# Reading a minibinder's interface with muconolactone Delta-isomerase

The binder covers a mostly helical surface of muconolactone Delta-isomerase from Actinomycetes, where acidic and basic side chains mingle with alanines, leucines and a tyrosine. The starting design, an 86-residue minibinder, meets it with its fourth and fifth strands and nearby loops.

Target sequence: MEFLVEAEFRLPPDLDAGTRQHLLDDESRYGAARRDDGDLVRIWRVPGRPANVAIWRAADATALHELLAALPLYRHKSITVRPLALHPLETAEPEESPRQRTDGKSS

Starting binder sequence: SNVNMKELDGVVFRAILPGNPGYTRERGKVRLGVFLVQDRLKYYIVAEDKSDPEKNKKIADELKAIVEKNKDKVKKLIKKRIKLLQ

In silico complex, binder last:
Amino acid sequence: MEFLVEAEFRLPPDLDAGTRQHLLDDESRYGAARRDDGDLVRIWRVPGRPANVAIWRAADATALHELLAALPLYRHKSITVRPLALHPLETAEPEESPRQRTDGKSS
Amino acid sequence: SNVNMKELDGVVFRAILPGNPGYTRERGKVRLGVFLVQDRLKYYIVAEDKSDPEKNKKIADELKAIVEKNKDKVKKLIKKRIKLLQ
Repeated sequence: MEFLVEAEFRLPPDLDAGTRQHLLDDESRYGAARRDDGDLVRIWRVPGRPANVAIWRAADATALHELLAALPLYRHKSITVRPLALHPLETAEPEESPRQRTDGKSS
Repeated sequence: SNVNMKELDGVVFRAILPGNPGYTRERGKVRLGVFLVQDRLKYYIVAEDKSDPEKNKKIADELKAIVEKNKDKVKKLIKKRIKLLQ
């Protein structure tokens, strides 16, 4: 199941530079690992804001919450979620290709 | 000693952040994060020194092996921490 997730973050202004960089590094590597796992499908920056829009994949809303809650920056984020349903245009199979059939049509 | 630090096979793990449900372990310039999604352990790796990627991978794999050897205990620790953060 896919979800449209919008997130904006603001780190405390009194956070020391070492801790700030540590958190940003962890956040970046968390995201990269979730892309490698297929949990994070796609992500865009929002121009002019410390924010992103992303497509996340999870079995359900509980699984999505667990993924988001484990983000290193979660407690500093404002997050909105919109679940996405499958559209018929994405599930429609084209007619069977002659290459994929044994009947030899079109050859 | 406390909810922010736990020992696994003589290796100390600590909470990623006070408000984060996961744990991290550093060895040299490599940090492994571990957390739980749908009762499955998931990871991320931070390498602060990128000059030797093979060394970094070896260290990360060693840290993952410690976690996987102690999988049930790690899951219990994370679940307990999630409850404490609610």

Nothing here is measured in a laboratory: the structures are computed, and each outcome is a model's judgement of the interface. Every candidate is compared with the parent sequence, the best design up to that point. Edited positions always belong to the binder. Edits come in pairs, so neither partner can take sole credit or blame.

## The central strands

Problem: What happens with F to Q at position 35 and V to M at position 46, one on each contacting strand?

Solution: Predicted binding is greatly reduced. In the parent sequence, F35 lies against target Y30, R34 and A70, and V46 against target D25, D26 and R29. The candidate cannot be placed reliably, so its contacts are unknown. Polar glutamine may suit its patch poorly, or methionine may be too long.

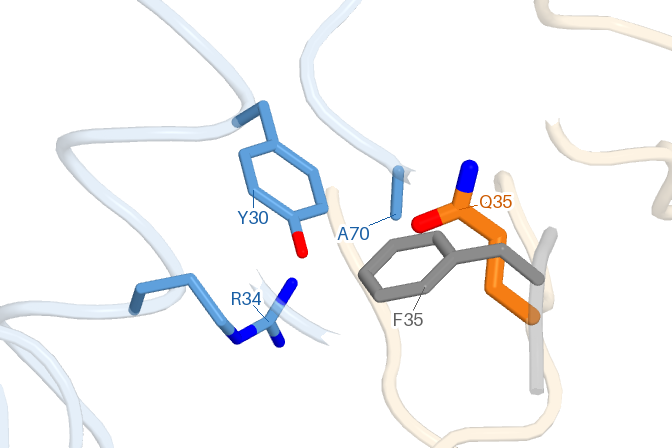
F to Q at position 35 is shown beside target Y30, R34 and A70, with the old side chain gray, the new one orange and target residues blue. Here and below, any dashes link polar atoms that lie close in one sampled model; the text counts only contacts that most of the models share.

Problem: How do R to K at position 31 and Y to F at position 43, also on these strands, fare?

Solution: They reduce predicted binding. R31 forms a salt bridge with target D26 while touching and hydrogen bonding to target H22. Lysine keeps only the bridge, perhaps because its single amino group cannot span what arginine's broad tip does. F43 retains the backbone hydrogen bond to target R34.

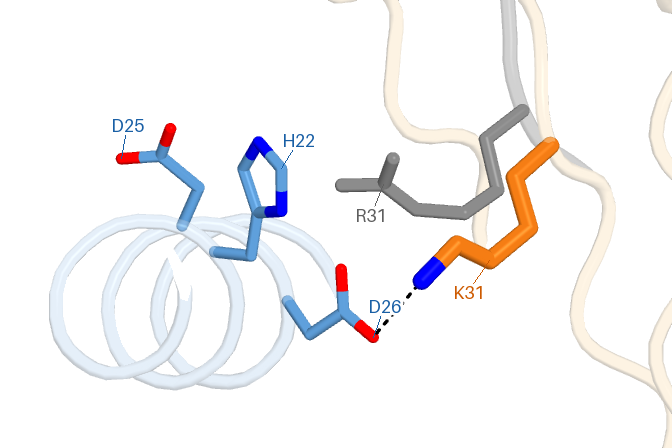
R to K at position 31 is shown with target H22, D25 and D26.

Problem: What follows from L to M at position 17, in a loop, and Y to Q at position 44, on the fifth strand?

Solution: Predicted binding is sharply reduced, and no dependable complex emerges. In the parent sequence, L17 touches target L23, while Y44 hydrogen bonds to target D26 and rests against D26, R29 and Y30. Glutamine can form hydrogen bonds but lacks the ring's broad face, a plausible cost.

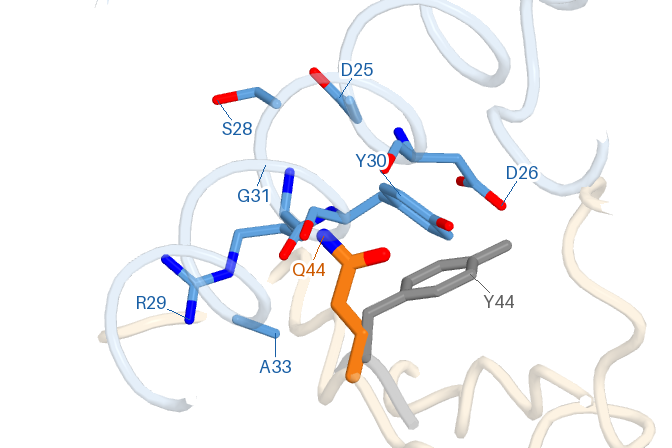
Y to Q at position 44 is laid onto the parent sequence's pose near target D26, R29 and Y30.

Problem: What about the neighbouring edits Y to E at position 43 and Y to I at position 44?

Solution: Again predicted binding is greatly reduced, with the placement uncertain. Y43 binds target R34 through its backbone, which glutamate could in principle also do. Isoleucine is hydrophobic but offers neither the ring nor the hydroxyl of Y44. With the glutamine result, this hints that position 44 needs both.

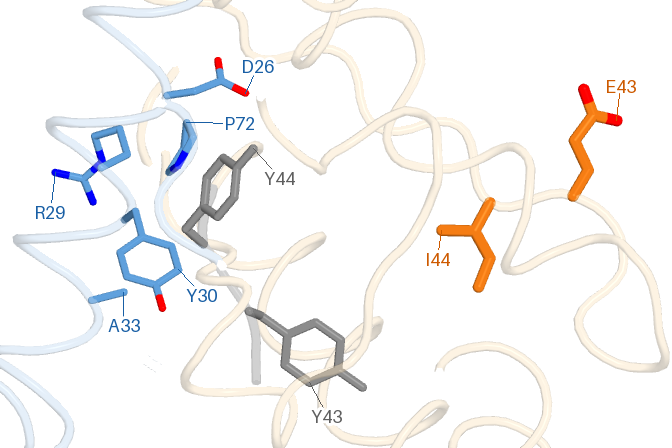
Y to I at position 44 and Y to E at position 43 are laid onto the parent sequence's pose near target D26, R29 and Y30.

Problem: How does the interface respond to F to V at position 35 and I to W at position 45?

Solution: Predicted binding is improved, and this candidate becomes the parent sequence. V35 still touches target Y30 and A70 but leaves R34, and W45 keeps the backbone hydrogen bond to target R29. Binder P21 loses its packing against target A69 and A70. These contacts do not explain the gain, though valine's preference for strands might contribute.

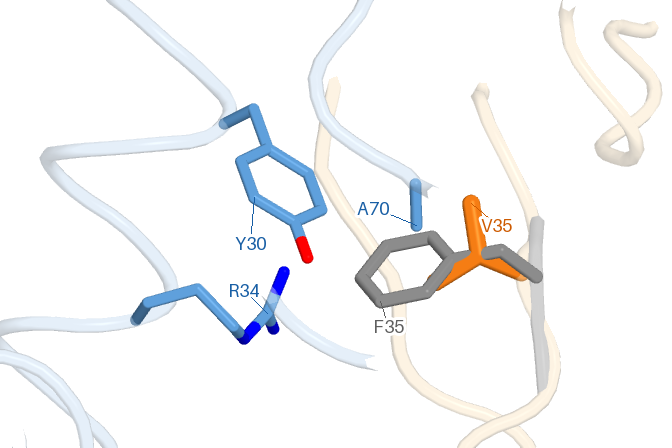
F to V at position 35 is shown with target Y30, R34 and A70.

## The charged patches

Problem: What comes of R to K at position 27, on the third strand, and V to S at position 46?

Solution: The pair reduces predicted binding. Position 27 has no lasting target contact either way. S46 hydrogen bonds to target D26 and still touches R29, but gives up valine's packing on D25 and D26. Despite new contacts elsewhere, binder R31 and Y44 lose their hydrogen bonds to target H22 and D26, respectively. Serine may compete with Y44 for the aspartate.

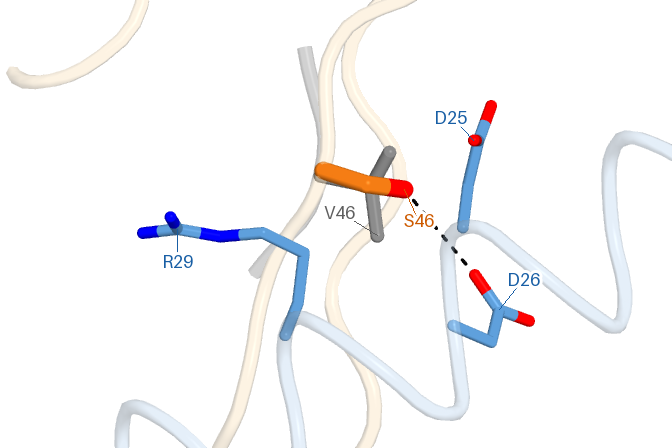
V to S at position 46 is shown with target D25, D26 and R29.

Problem: What is the effect of R to Q at position 31 and Q to R at position 38, in the loop between the contacting strands?

Solution: Predicted binding is strongly reduced, and the binder shifts. R38 keeps glutamine's contacts with target A63 and E66, adding packing on T62 and a salt bridge to D60. Neutral Q31, however, lets go of target H22 and D26, and binder Y44 loses its hydrogen bond to D26. The new bridge apparently cannot compensate.

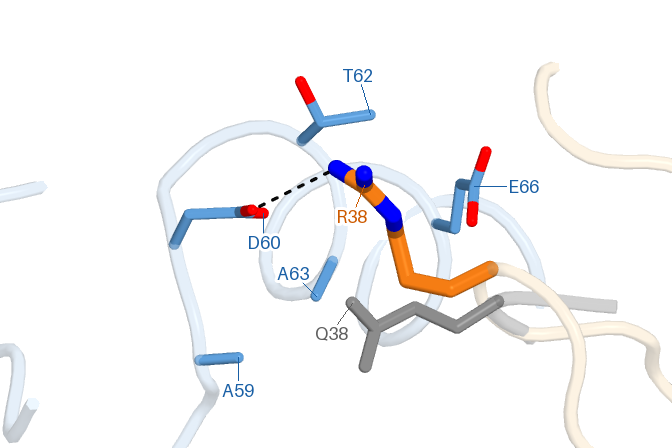
Q to R at position 38 is shown with target D60, T62, A63 and E66.

Problem: Where do the strand edits L to F at position 36 and K to L at position 42 lead?

Solution: They lead to reduced predicted binding. Either residue at position 36 only grazes target E66. K42 sits near the like charge of target R34, but also touches target L67 and forms salt bridges with target D37 and D39. Leucine keeps only the packing on R34, suggesting that the bridges are worth more than relief from repulsion.

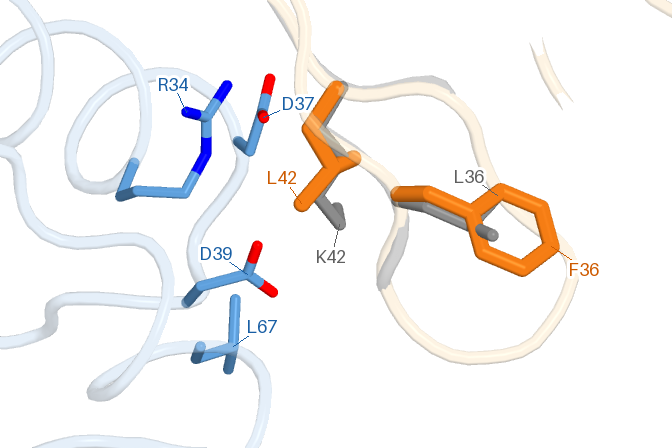
K to L at position 42 and L to F at position 36 are shown with target R34, D37, D39 and L67.

Problem: What happens with L to W at position 17 and R to N at position 31?

Solution: Predicted binding is greatly reduced, and the binder moves on the target. W17 loses leucine's contact with target L23, and N31 holds neither target H22 nor D26. Binder Y44 again loses its hydrogen bond to D26. Asparagine probably lacks the reach and charge this site favors.

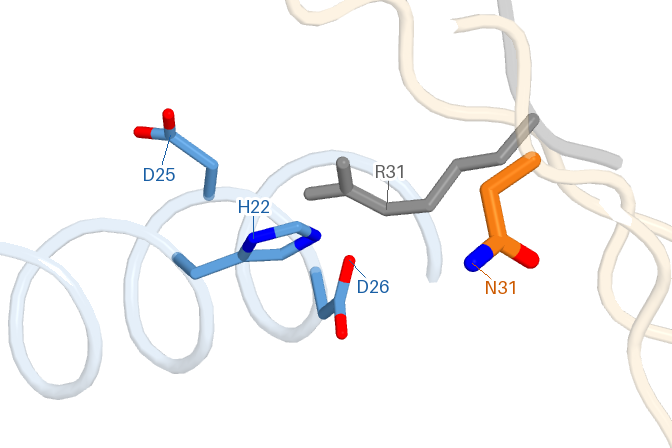
R to N at position 31 is shown with target H22, D25 and D26.

## The loops and adjoining strands

Problem: How do K to L at position 6, on the first strand, and P to R at position 21, in a loop, fare?

Solution: They improve predicted binding, and both enter the parent sequence. Position 6 makes no stable target contact before or after. Whereas P21 only brushes target A69, R21 lies along target E66, A69 and A70 and forms a salt bridge with E66. Binder P18 gains packing on target R75, while V35 leaves target Y30. Arginine's long, charged side chain is the likelier contributor.

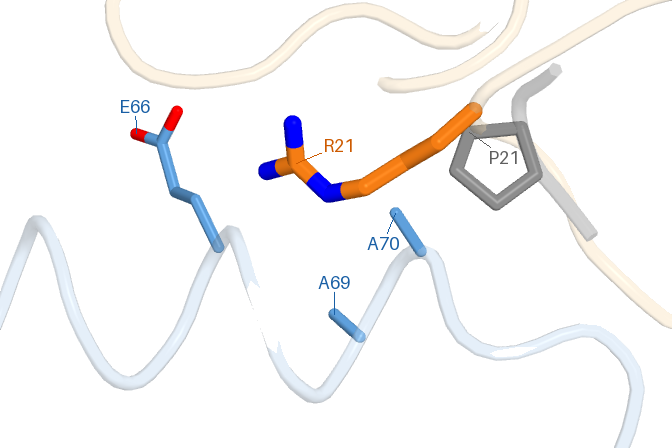
P to R at position 21 is shown with target E66, A69 and A70.

Problem: What follows from R to M at position 21 and K to I at position 42?

Solution: Predicted binding is sharply reduced. M21 touches only target A70 and I42 only target R34, so the salt bridges to target E66, D37 and D39 vanish. Binder P18 also leaves target R75, and Q38 loses a hydrogen bond to E66. Hydrophobic chains seem poor substitutes opposite these acids.

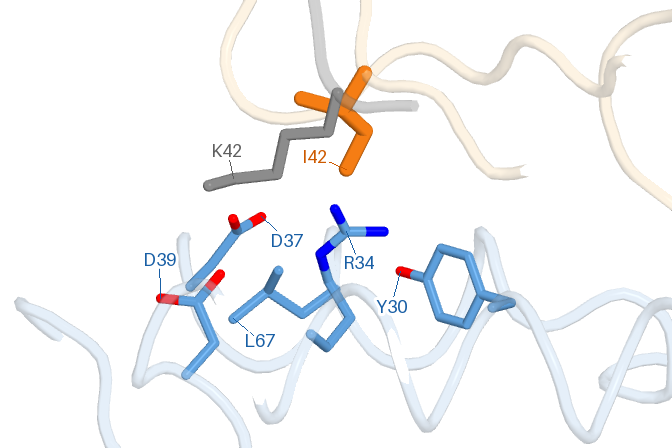
K to I at position 42 is shown with target R34, D37, D39 and L67.

Problem: What about R to L at position 31 and V to L at position 37, both on the fourth strand?

Solution: Here too, predicted binding is greatly reduced. L31 loses target H22 and merely skims D26. L37 keeps valine's contacts with target E66 and L67 and adds R34, but binder K42 loses its hold on target D39 and L67. The larger leucine may crowd that lysine.

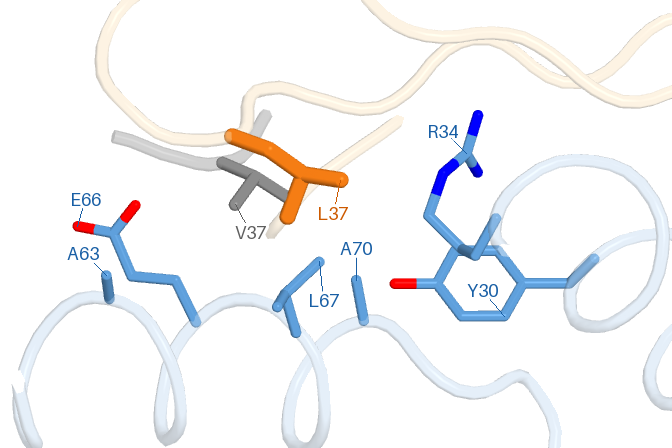
V to L at position 37 is shown with target R34, E66 and L67.

Problem: What is the effect of R to S at position 21 and V to T at position 46?

Solution: The candidate shows reduced predicted binding. Short S21 makes no persistent contact, forfeiting the bridge to target E66. T46 resembles valine in shape and still touches target D25 and R29, but no longer D26. Binder V35 regains target Y30, apparently too little to offset these losses.

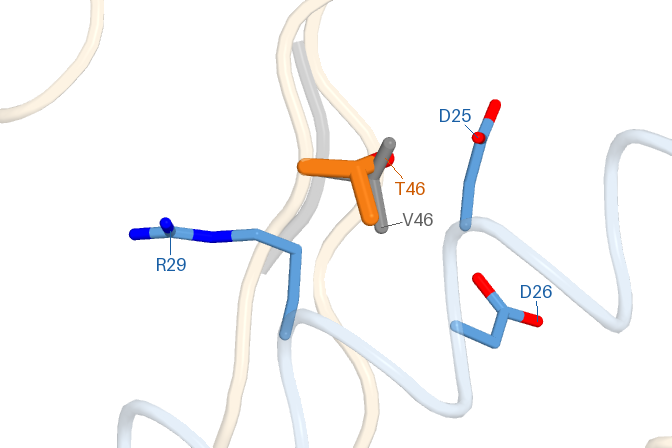
V to T at position 46 is shown with target D25, D26 and R29.

Problem: How does the interface respond to the loop edits R to Y at position 21 and Q to E at position 38?

Solution: Predicted binding is strongly reduced. Y21 only grazes target A69 and has no charge to pair with E66. E38 keeps the packing on target A63 and the backbone hydrogen bond to E66, but loses glutamine's side-chain bond. Its negative charge probably also repels E66. Binder K42 loses contact with target L67.

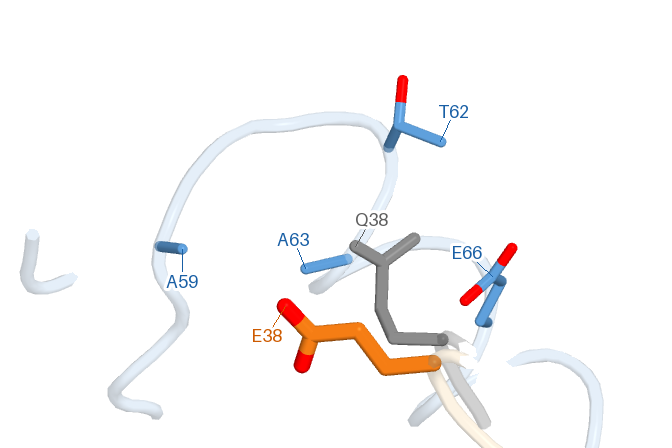
Q to E at position 38 is shown with target T62, A63 and E66.

## The rim and the strand faces

Problem: What comes of P to E at position 18, in a loop, and V to F at position 35?

Solution: Predicted binding is reduced. E18 trades proline's packing on target R75 for a backbone hydrogen bond to it and a hydrogen bond to target H76. F35 adds target Y30 and R34 to valine's contact with A70. Yet binder R21 stops packing on target E66, and Q38 loses a hydrogen bond there, which may outweigh the additions.

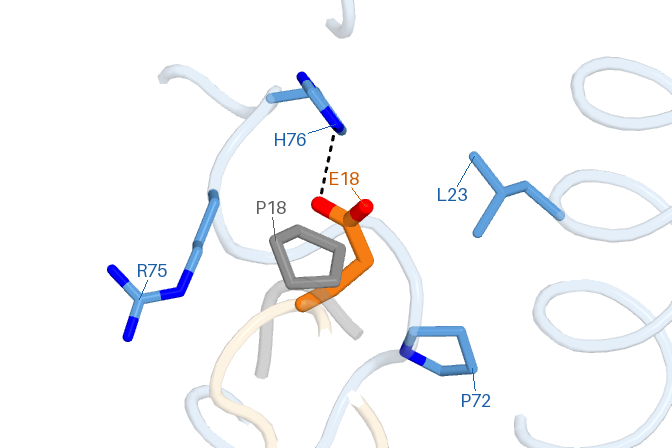
P to E at position 18 is shown with target R75 and H76.

Problem: Where do R to Y at position 31 and V to M at position 46 lead?

Solution: The result is greatly reduced predicted binding. Y31 touches target H22 but loses the hydrogen bond to it and the bridge to D26. M46 keeps only target R29, leaving D25 and D26, and binder W45 loses its backbone bond to R29. Neither replacement seems to fit this acidic patch.

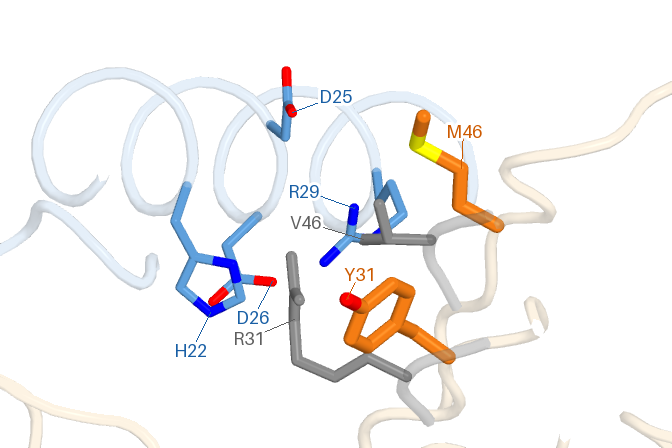
R to Y at position 31 and V to M at position 46 are shown with target H22, D25, D26 and R29.

Problem: What happens with the strand edits V to F at position 37 and Y to H at position 43?

Solution: Together they reduce predicted binding. H43 preserves the backbone bond to target R34, and F37 adds target A63 to E66 and L67. Binder V35 regains target Y30, but R21 loses packing on E66 and Q38 a hydrogen bond to it. As with leucine, extra bulk at position 37 may disturb neighbouring contacts.

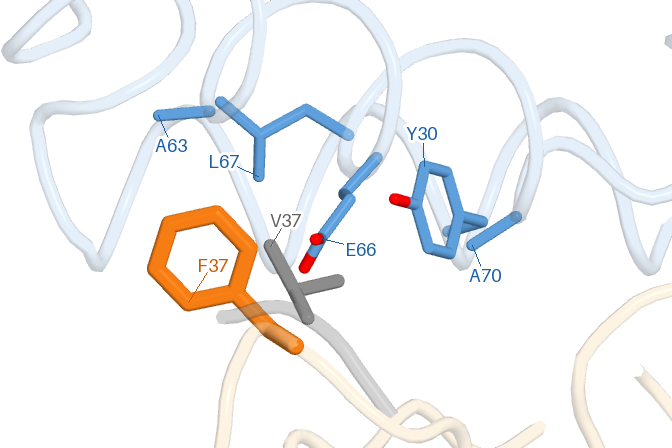
V to F at position 37 is shown with target A63, E66 and L67.

Problem: How do the loop edits P to Y at position 18 and Q to I at position 38 fare?

Solution: Predicted binding is greatly reduced, and the model finds no trustworthy placement. In the parent sequence, P18 rests on target R75 and Q38 engages target A63 and E66. Isoleucine's side chain cannot hydrogen bond, and removing proline may loosen its loop, but the cause remains uncertain.

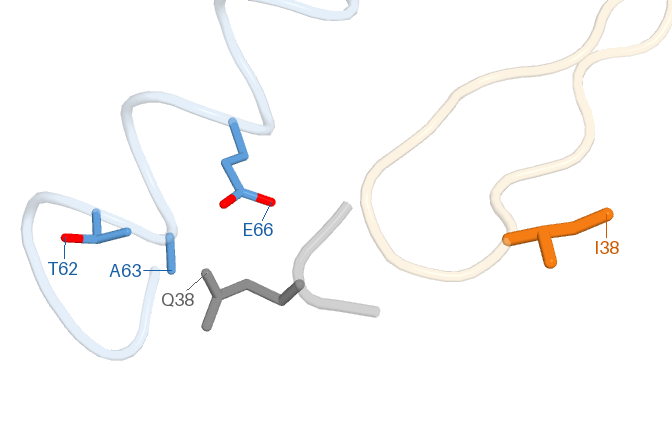
Q to I at position 38 is laid onto the parent sequence's pose near target T62, A63 and E66.

## The whole interface

The best design carries F to V at position 35, I to W at position 45, K to L at position 6 and P to R at position 21. Its predicted binding is greatly improved over the start, and its interface is modelled with confidence.

Final binder sequence: SNVNMLELDGVVFRAILPGNRGYTRERGKVRLGVVLVQDRLKYYWVAEDKSDPEKNKKIADELKAIVEKNKDKVKKLIKKRIKLLQ

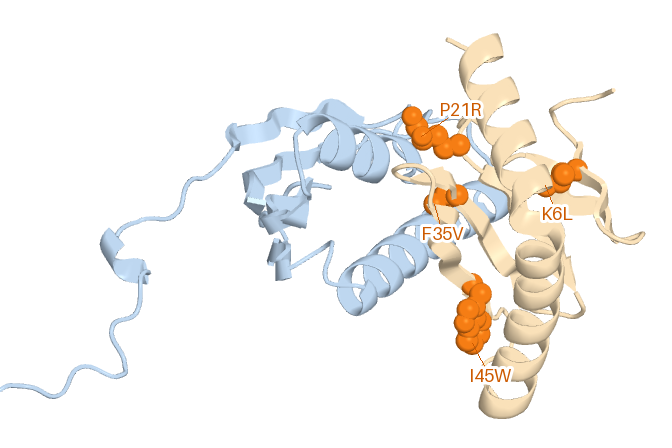
The final complex is shown with the target pale blue, the binder pale orange and side chains that differ from the start as orange spheres.

The predictions favor long, positive binder side chains opposite the target's acids: R31 at target D26 and H22, K42 at target D37 and D39, and R21 at target E66. They favor binder Y44, with its ring and hydroxyl, against target D26, R29 and Y30, and a neutral hydrogen-bond donor, Q38, at target E66.

Compact valines at binder positions 35, 37 and 46 suit the modelled packing, as does P18 against target R75. Binder Y43 and W45 bond through their backbones, so their side-chain requirements are less clear.

Although no edit is tested alone, the predictions argue against removing the positive charges, replacing Y44, placing an acid at position 38, enlarging position 37, or making position 46 longer or polar. An added contact is worth little if established ones around target D26 or E66 are lost with it.